The target is a bacterial endonuclease NucS domain-containing protein.

Target sequence: MNKLESKIRDYLSDNLELIEKGLMLIKKEFPLENSHGAGGSIDILAKDKLGHYVVIEIKRSDQVARAALHELTKYTALLRSTKGIRRENIRTILLSTTWHELRVPFQEYCRVCEVPSEGFLMAVSEA

Starting nanobody (VHH), numbered sequentially along the chain: EVQLVESGGGLVQAGGSLRLSCVASGIDVEDHMLAWYRQPPGNERDWVATIREDIKLYADSVKGRFTVSRDNAKNTLYLQMNSLEPEDTATYYCWDDDSAIWGQGTLVTVSS

Folding the sequences together gives this model.
Amino acid sequence: MNKLESKIRDYLSDNLELIEKGLMLIKKEFPLENSHGAGGSIDILAKDKLGHYVVIEIKRSDQVARAALHELTKYTALLRSTKGIRRENIRTILLSTTWHELRVPFQEYCRVCEVPSEGFLMAVSEA
Amino acid sequence: EVQLVESGGGLVQAGGSLRLSCVASGIDVEDHMLAWYRQPPGNERDWVATIREDIKLYADSVKGRFTVSRDNAKNTLYLQMNSLEPEDTATYYCWDDDSAIWGQGTLVTVSS
């Protein structure tokens, strides 16, 4: 993740109400360990007012759509397997500055995935 | 006292464009988290777009077509709506999250 994208993650983690009112931060860069090697970290892990775990991922500018969706799949699977969180208590939000190549793959992902997923267009202006 | 006043609504044909304005008083739009919502006839208010500092977020239904912006000198929030569809027909409201104040709304009707 480049420096700008890291700053956006940090800003959003401090300002979760921009994404959804009532979100409470659990941890930014939440580590997920895998006993078989391939771990990772969730950009932002939060909890909503109903107690659901909300996986928030920011699609990187150098990342193709398939790779971003694979990370979502991996992280939800690891939350279920290593932390014992039921799928009914997980949902995902994907934030991206571009959607033209992501829209169709994300729609298909949402049709087949086991957890609710939403995608938001994010724009960052110079200030 | 915080007031938000929307304008710019009207009747437009599908495929057309409109720009909505929300003039604020009692706050500085530069410093607040502001949003647009819309209420289609007979339905609940739906979130459309939010702006805070350098970040703008858009609902899936409007991404790529709508742009939220502001002019700090005029203390005004804008919603540029392009490629309008009949499903965009709604009363559009300006919302200031920090003060929990709604505007009075402006009606947008998109005919086919």

Every structure and binding outcome described here is a computational prediction, not a measurement.

The first variant, T50D+R52K, is predicted to compromise affinity for the target. Both edits lie in the binder's CDR2, where T50 rests against target L18, and R52 forms a hydrogen bond to target N15 and a salt bridge with target E17. The variant has no reliable pose. A carboxylate beside a leucine could be costly, as could losing arginine's reach, but the paired edits cannot be separated. The starting sequence remains the working design.

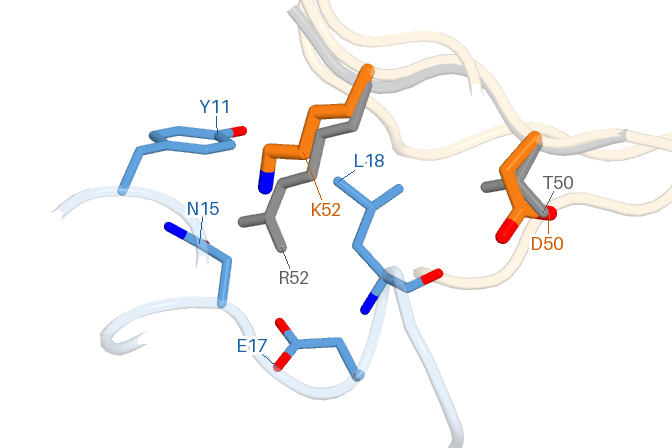
T50D+R52K laid onto the earlier design's pose near target Y11, N15, E17 and L18, with old side chains gray, new ones orange and target residues blue. Here and below, any dashes link polar atoms that lie close in one sampled model; only those that persist from model to model count as bonds in the text.

Computationally, the binder carrying K56W+L57K compares unfavorably with the working design. Binder K56 lies against target A123, and their backbones share a hydrogen bond, while binder L57 touches the hydrophobic target residues L18, I19 and M122. No dependable binding mode emerges. Burying a lysine in that patch is a plausible cause, although the bulky tryptophan may contribute. Neither edit is kept.

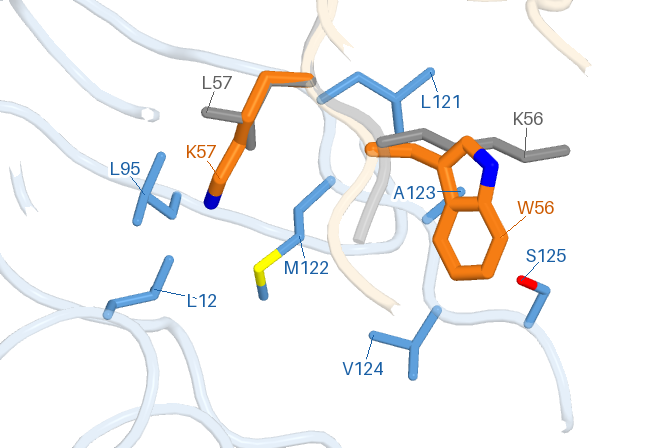
K56W+L57K laid onto the earlier design's pose near target L121, M122, A123 and V124.

Y58I is a predicted setback. Binder Y58, in CDR2, pairs its backbone with L121 on a target strand and also packs against that residue. With isoleucine, the binder cannot be placed with confidence. A branched aliphatic side chain may be a poor substitute for a flat ring with a polar group, so the tyrosine stays.

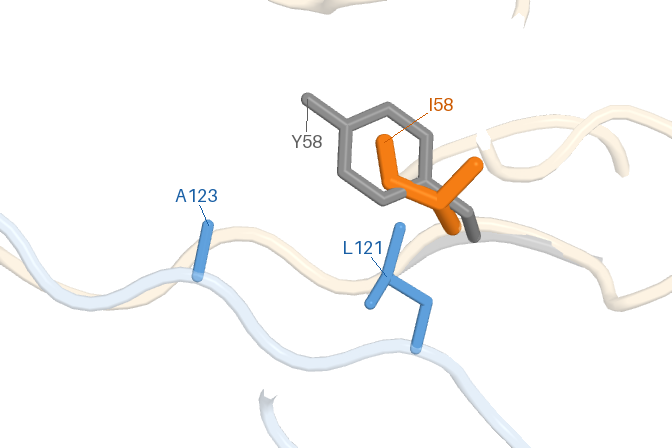
Y58I beside target L121 and A123.

With D54L, predicted affinity goes up. Binder D54, in CDR2, contacts S125 in a target loop and forms a backbone hydrogen bond with it. Leucine preserves both interactions and also reaches target A127. The aspartate has no salt bridge to lose, so exchanging its charge for nonpolar surface probably adds packing at little cost. D54L enters the working design.

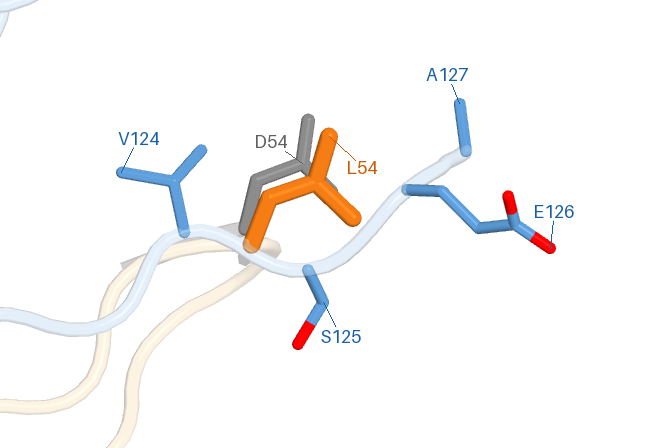
D54L beside target V124, S125, E126 and A127.

Y58H improves on the working design in modelled affinity. Histidine retains the backbone pairing with target L121, and in place of tyrosine's packing it makes a further hydrogen bond to that residue's backbone. Nearby, the binder's framework residues D60 and K63 come into contact with target G119, D60 through a hydrogen bond to the backbone. The smaller polar ring seems to let this end of the interface settle against the strand. Y58H is carried forward.

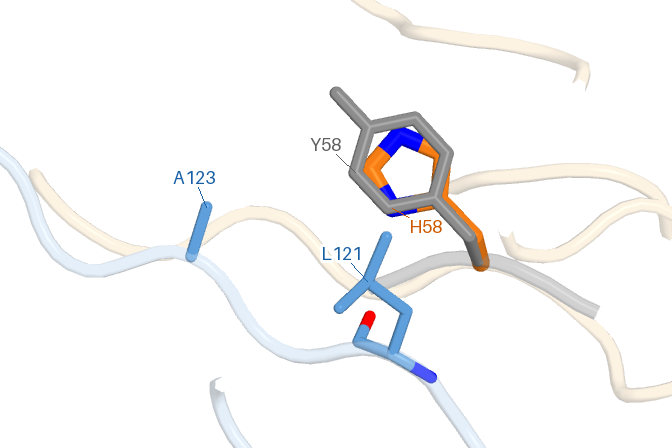
Y58H beside target L121 and A123.

Carrying L54F, the modelled complex appears about as stable as that of the working design. Phenylalanine keeps the backbone bond to target S125 but trades leucine's packing on S125 and A127 for target K7, Y11 and V124. Binder I55 also picks up target I8 and M122. The new contacts may simply offset the old ones, a reminder that touching more residues need not improve a design. Leucine stays.

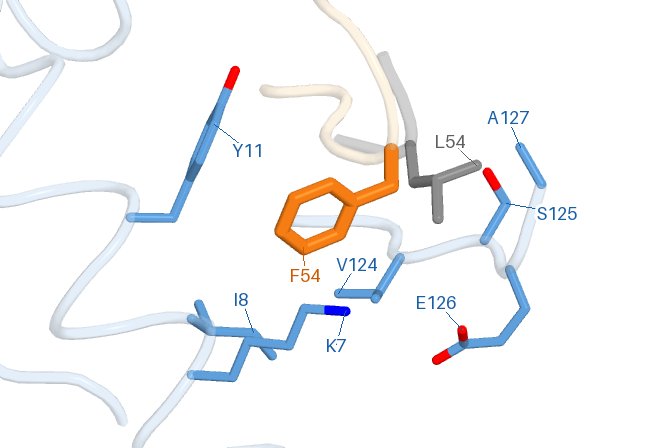
L54F among target K7, I8, Y11, V124, S125 and A127.

The E53Y edit is predicted to compromise affinity severely. Binder E53, in CDR2, both packs against and hydrogen bonds to Y11 on a target helix, and the variant yields no trustworthy pose. Tyrosine can form hydrogen bonds too, but its rigid ring probably cannot put an acceptor where the flexible glutamate does. The edit is dropped.

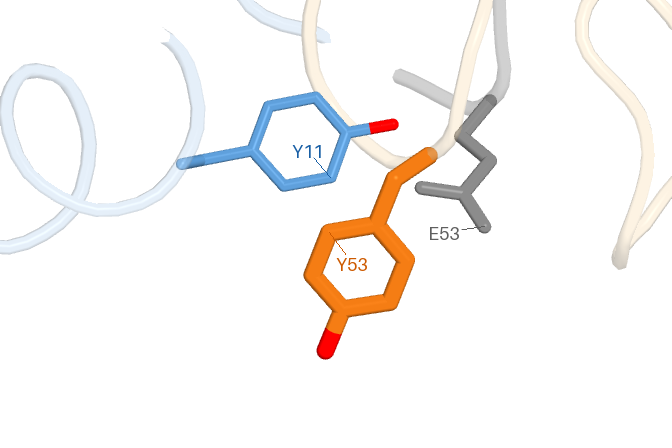
E53Y next to target Y11.

Computationally, the binder carrying E53V fares far worse than the working design. Valine is short and nonpolar, so its side chain cannot replace glutamate's hydrogen bond to target Y11, and the binder's placement is again uncertain. Since a large and a small replacement both do badly, the loss of the glutamate itself is the likelier explanation. E53 stays.

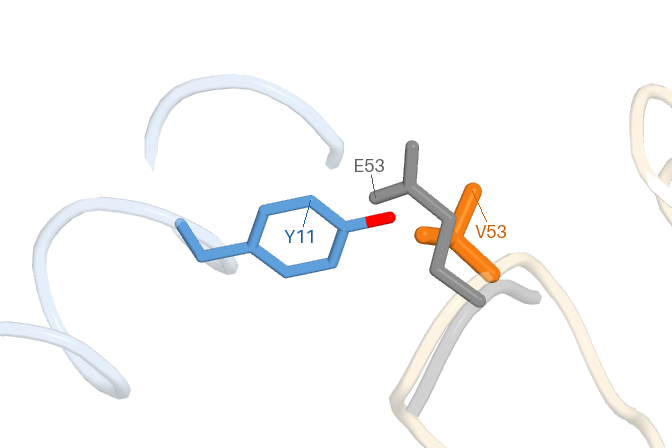
E53V next to target Y11.

L57V is a predicted improvement. Binder L57 contacts target L18, I19 and M122, whereas the shorter valine sits against L18 and F120. Binder D60 also gains target F120, and binder W95 meets target K21.

There are apparent costs: the salt bridges from binder R52 to target E17 and from binder D97 to target K21 disappear, and D97 ends up near the like-charged E17. A better fit against the hydrophobic surface may outweigh these changes, since exposed salt bridges often contribute little. L57V joins the working design.

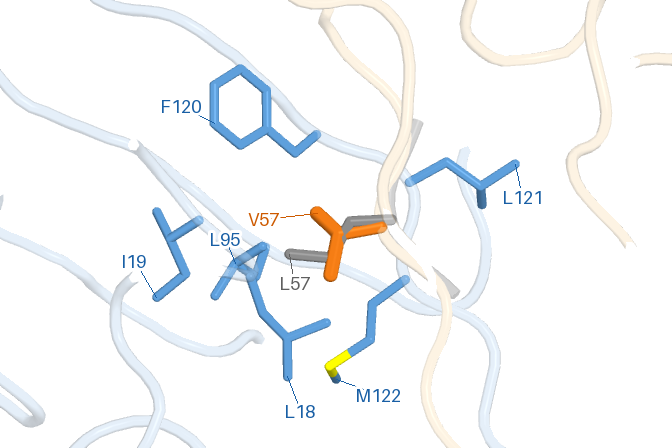
L57V among target L18, I19, F120, L121 and M122.

With M33Q, predicted affinity drops sharply. Binder M33, in CDR1, lies against target N15, E17 and L18, and the variant has no well-defined pose. Glutamine is similar in length to methionine, but its amide needs hydrogen-bond partners and is probably a poor cover for target L18. Polar neighbors evidently do not guarantee that a polar side chain will fit. The edit is discarded.

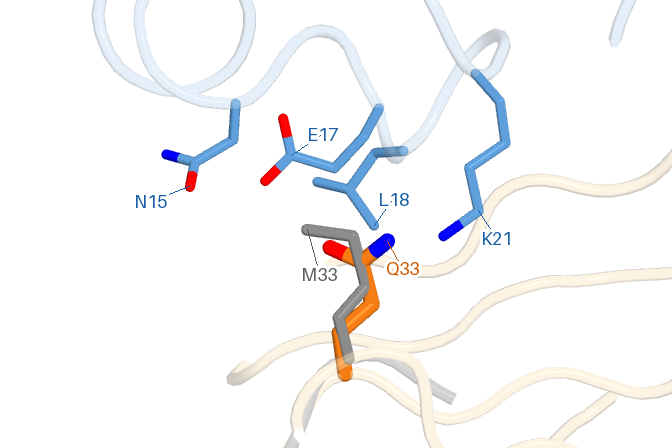
M33Q near target N15, E17, L18 and K21.

E53F marks a steep decline from the working design in modelled affinity. Where glutamate packs on target Y11 and hydrogen bonds to it, phenylalanine only grazes it. Binder R52 now makes a hydrogen bond to Y11, and binder L54 touches target E126, but these do not compensate. The result supports the idea that position 53 needs glutamate's particular reach and chemistry, and E53 is retained.

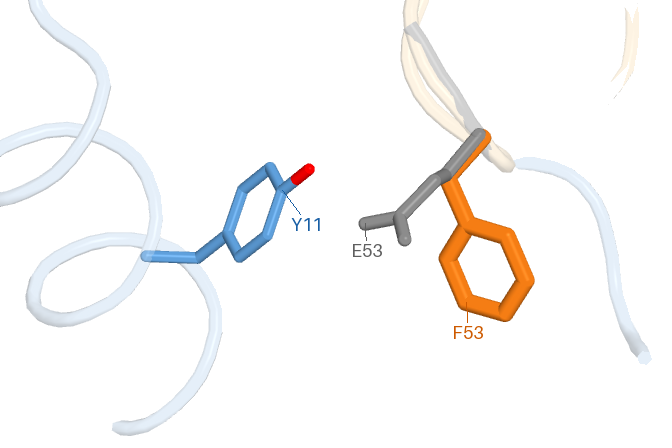
E53F next to target Y11.

Carrying I51D+E53Y, the complex is predicted to be far less stable than that of the working design. Binder I51, in CDR2, has only marginal contact with target L18, while E53 supplies the hydrogen bond to target Y11. No reliable pose is found. E53Y is already very unfavorable alone in an earlier design, so this variant says little about I51D except that it offers no rescue. Both edits are dropped.

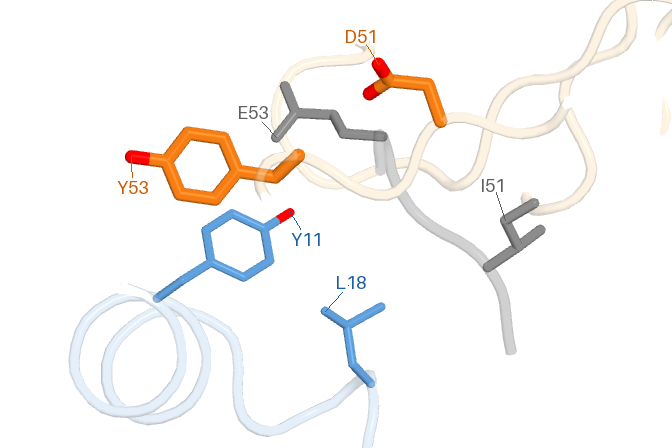
I51D+E53Y near target Y11 and L18.

The I55F edit is expected to weaken affinity greatly. Binder I55, in CDR2, nestles among target Y11, L18 and M122, between the helical surface and the strand. With phenylalanine, the binding arrangement is uncertain. Both side chains are hydrophobic, which points to shape as the problem: a broad ring may not fit where isoleucine does. Isoleucine stays.

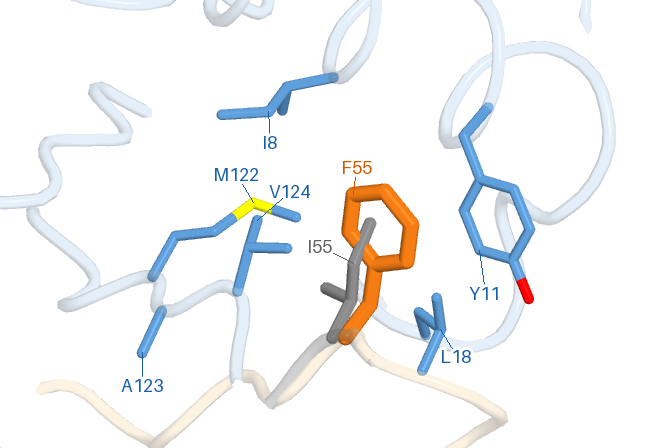
I55F among target I8, Y11, L18, M122 and V124.

Computationally, the binder carrying I55M+D97H compares very poorly with the working design. The edits replace the isoleucine that contacts target Y11, L18 and M122, and remove the CDR3 aspartate lying near target E17. The variant cannot be positioned with confidence. Relieving a like-charge pairing looks helpful on paper, so a poor methionine fit is a reasonable suspicion, but neither edit is isolated and neither is kept.

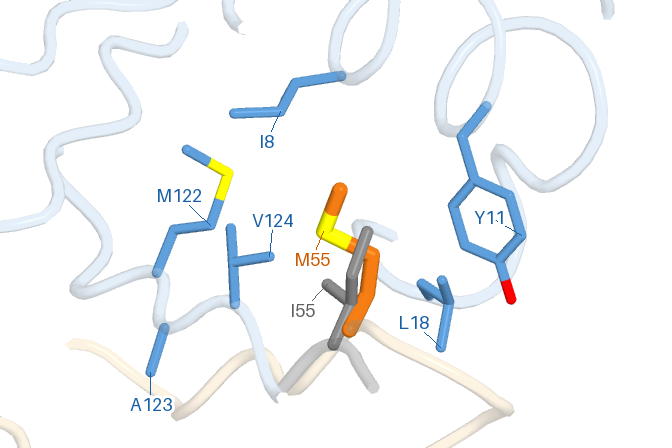
I55M among target I8, Y11, L18, M122 and V124.

H58L is a large predicted setback. Leucine maintains the backbone pairing with target L121 and packs against it, but loses histidine's additional hydrogen bond. Binder D60 also loses its bond to the backbone of target G119, and binder W95 leaves target K21. Together with Y58I, this suggests that aliphatic packing serves the position less well than a ring with a polar group. H58 remains.

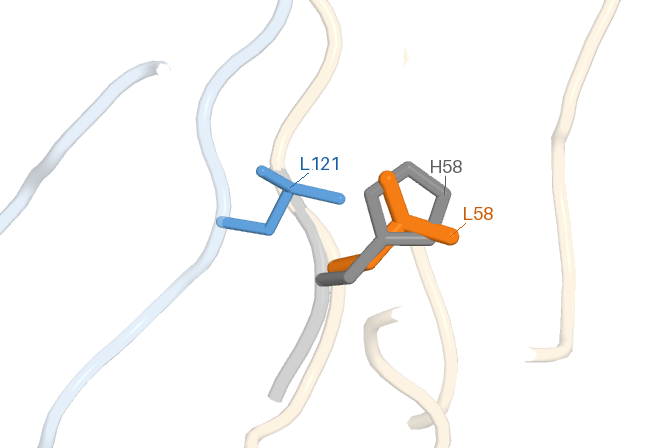
H58L beside target L121.

With R52K, predicted affinity is essentially flat. In the working design, binder R52 only packs on target L18. Lysine does the same and adds a hydrogen bond to target N15, while binder I55 gains contact with target V124, all without a clear benefit. This tolerance casts suspicion on T50D in the first variant, although R52 still has its salt bridge in the starting design, so the comparison is imperfect. Arginine stays.

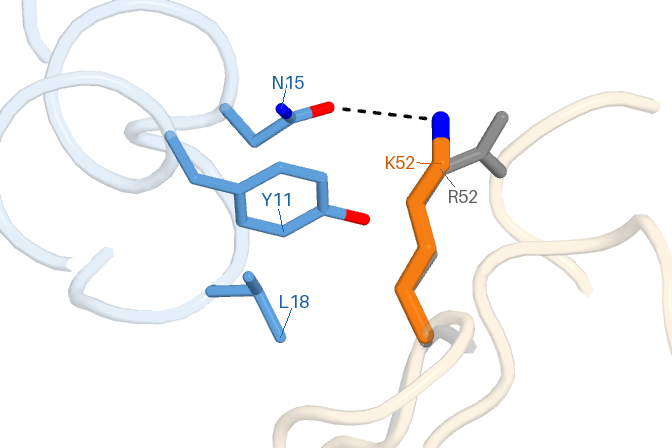
R52K near target Y11, N15 and L18.

V57Y falls far below the working design in modelled affinity. Binder V57 fits against target L18 and F120, and the tyrosine variant gives no credible pose. Because shortening leucine to valine is favorable here, the simplest inference is that the site has too little room for a large ring. Valine is retained.

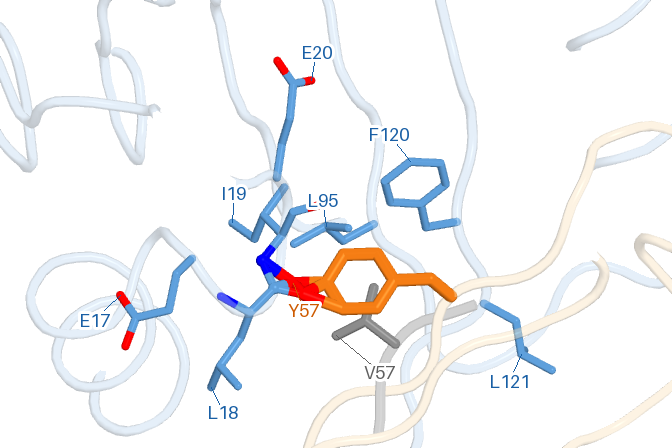
V57Y near target L18, I19, L95, F120 and L121.

Carrying M33L+L54W, the modelled complex appears more stable than that of the working design. Binder L33 keeps methionine's contacts with target E17 and L18 but no longer touches N15. Binder W54 preserves the backbone bond to target S125 and leaves A127 to lie against K7, I8, Y11 and V124. Binder I55 also gains target L12.

The broad indole plausibly covers the target helix well, while leucine keeps position 33 nonpolar. Neither edit is tested alone, however, and phenylalanine at 54 makes similar contacts with no gain, so the credit belongs to the pair. Both are carried forward.

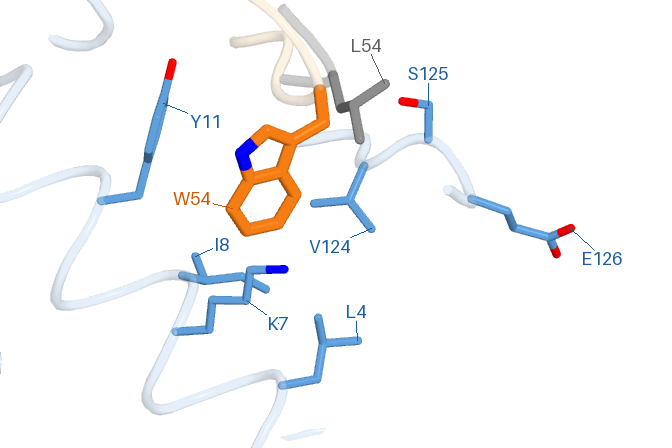
L54W among target K7, I8, Y11, V124 and S125.

In this new background, I55F is again predicted to compromise affinity severely. Binder I55 contacts target Y11, L12, L18, M122 and V124, whereas phenylalanine loses L12 and V124 and gains I8. The neighboring binder residues adjust: T50 hydrogen bonds to the backbone of target L18, V57 reaches target I19, K63 reaches target F120, and R52 loses target L18. These contacts do not readily explain so large a decline, though the rearrangement is consistent with a ring that fits poorly. The edit is dropped.

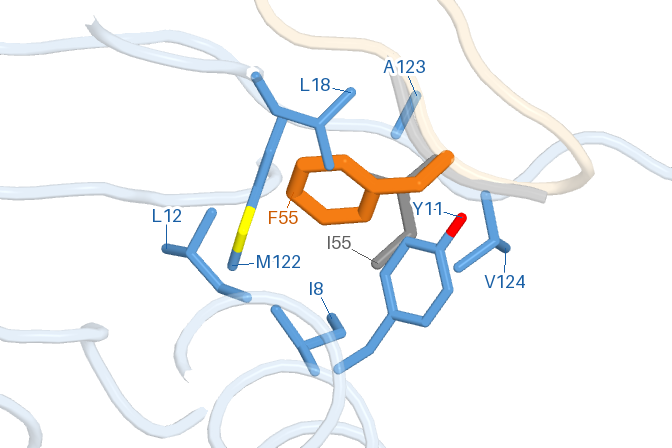
I55F among target I8, Y11, L12, L18, M122 and V124.

The best design overall carries M33L+D54W+L57V+Y58H relative to the start. It is predicted to bind far better than the starting nanobody, and its interface is modelled with confidence.

Final sequence: EVQLVESGGGLVQAGGSLRLSCVASGIDVEDHLLAWYRQPPGNERDWVATIREWIKVHADSVKGRFTVSRDNAKNTLYLQMNSLEPEDTATYYCWDDDSAIWGQGTLVTVSS

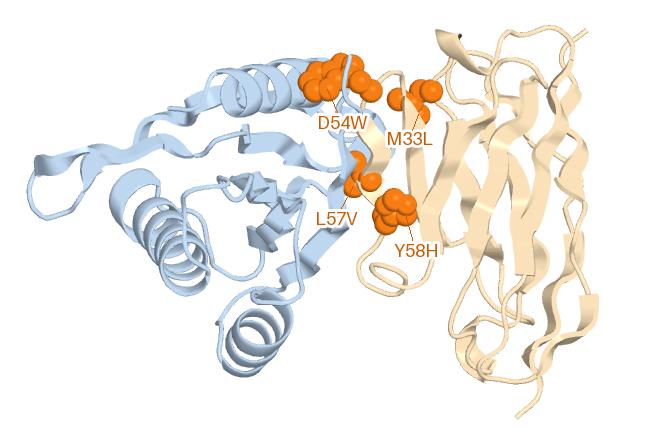
The whole final complex, with the target pale blue, the binder pale orange and side chains that differ from the start shown as orange spheres.

The predictions favor a binder whose CDR2 runs along the target's strand while covering the adjacent helical surface. Binder positions 54, 56 and 58 form backbone hydrogen bonds with target S125, A123 and L121. Histidine is preferred at 58, where it adds another bond to the target backbone, and the binder's framework residues W47, D60 and K63 extend the interface around target G119 and F120.

The hydrophobic center calls for closely fitted side chains: isoleucine at binder position 55 among target Y11, L12, L18, M122 and V124, and a small valine at 57 against target L18 and F120. Binder position 54 has room for a larger hydrophobic residue, with the best design placing tryptophan there alongside a nonpolar leucine at 33. Glutamate at binder position 53 is favored over every replacement tried, probably for its hydrogen bond to target Y11. Position 52 accepts arginine or lysine, and the starting salt bridges appear dispensable.

The predictions argue against replacing binder E53, putting aromatic rings at 55 or 57, using aliphatic side chains at 58, or introducing glutamine at 33. More tentatively, since the evidence comes from paired edits, they also discourage new charges at binder positions 50 and 57, which face target L18.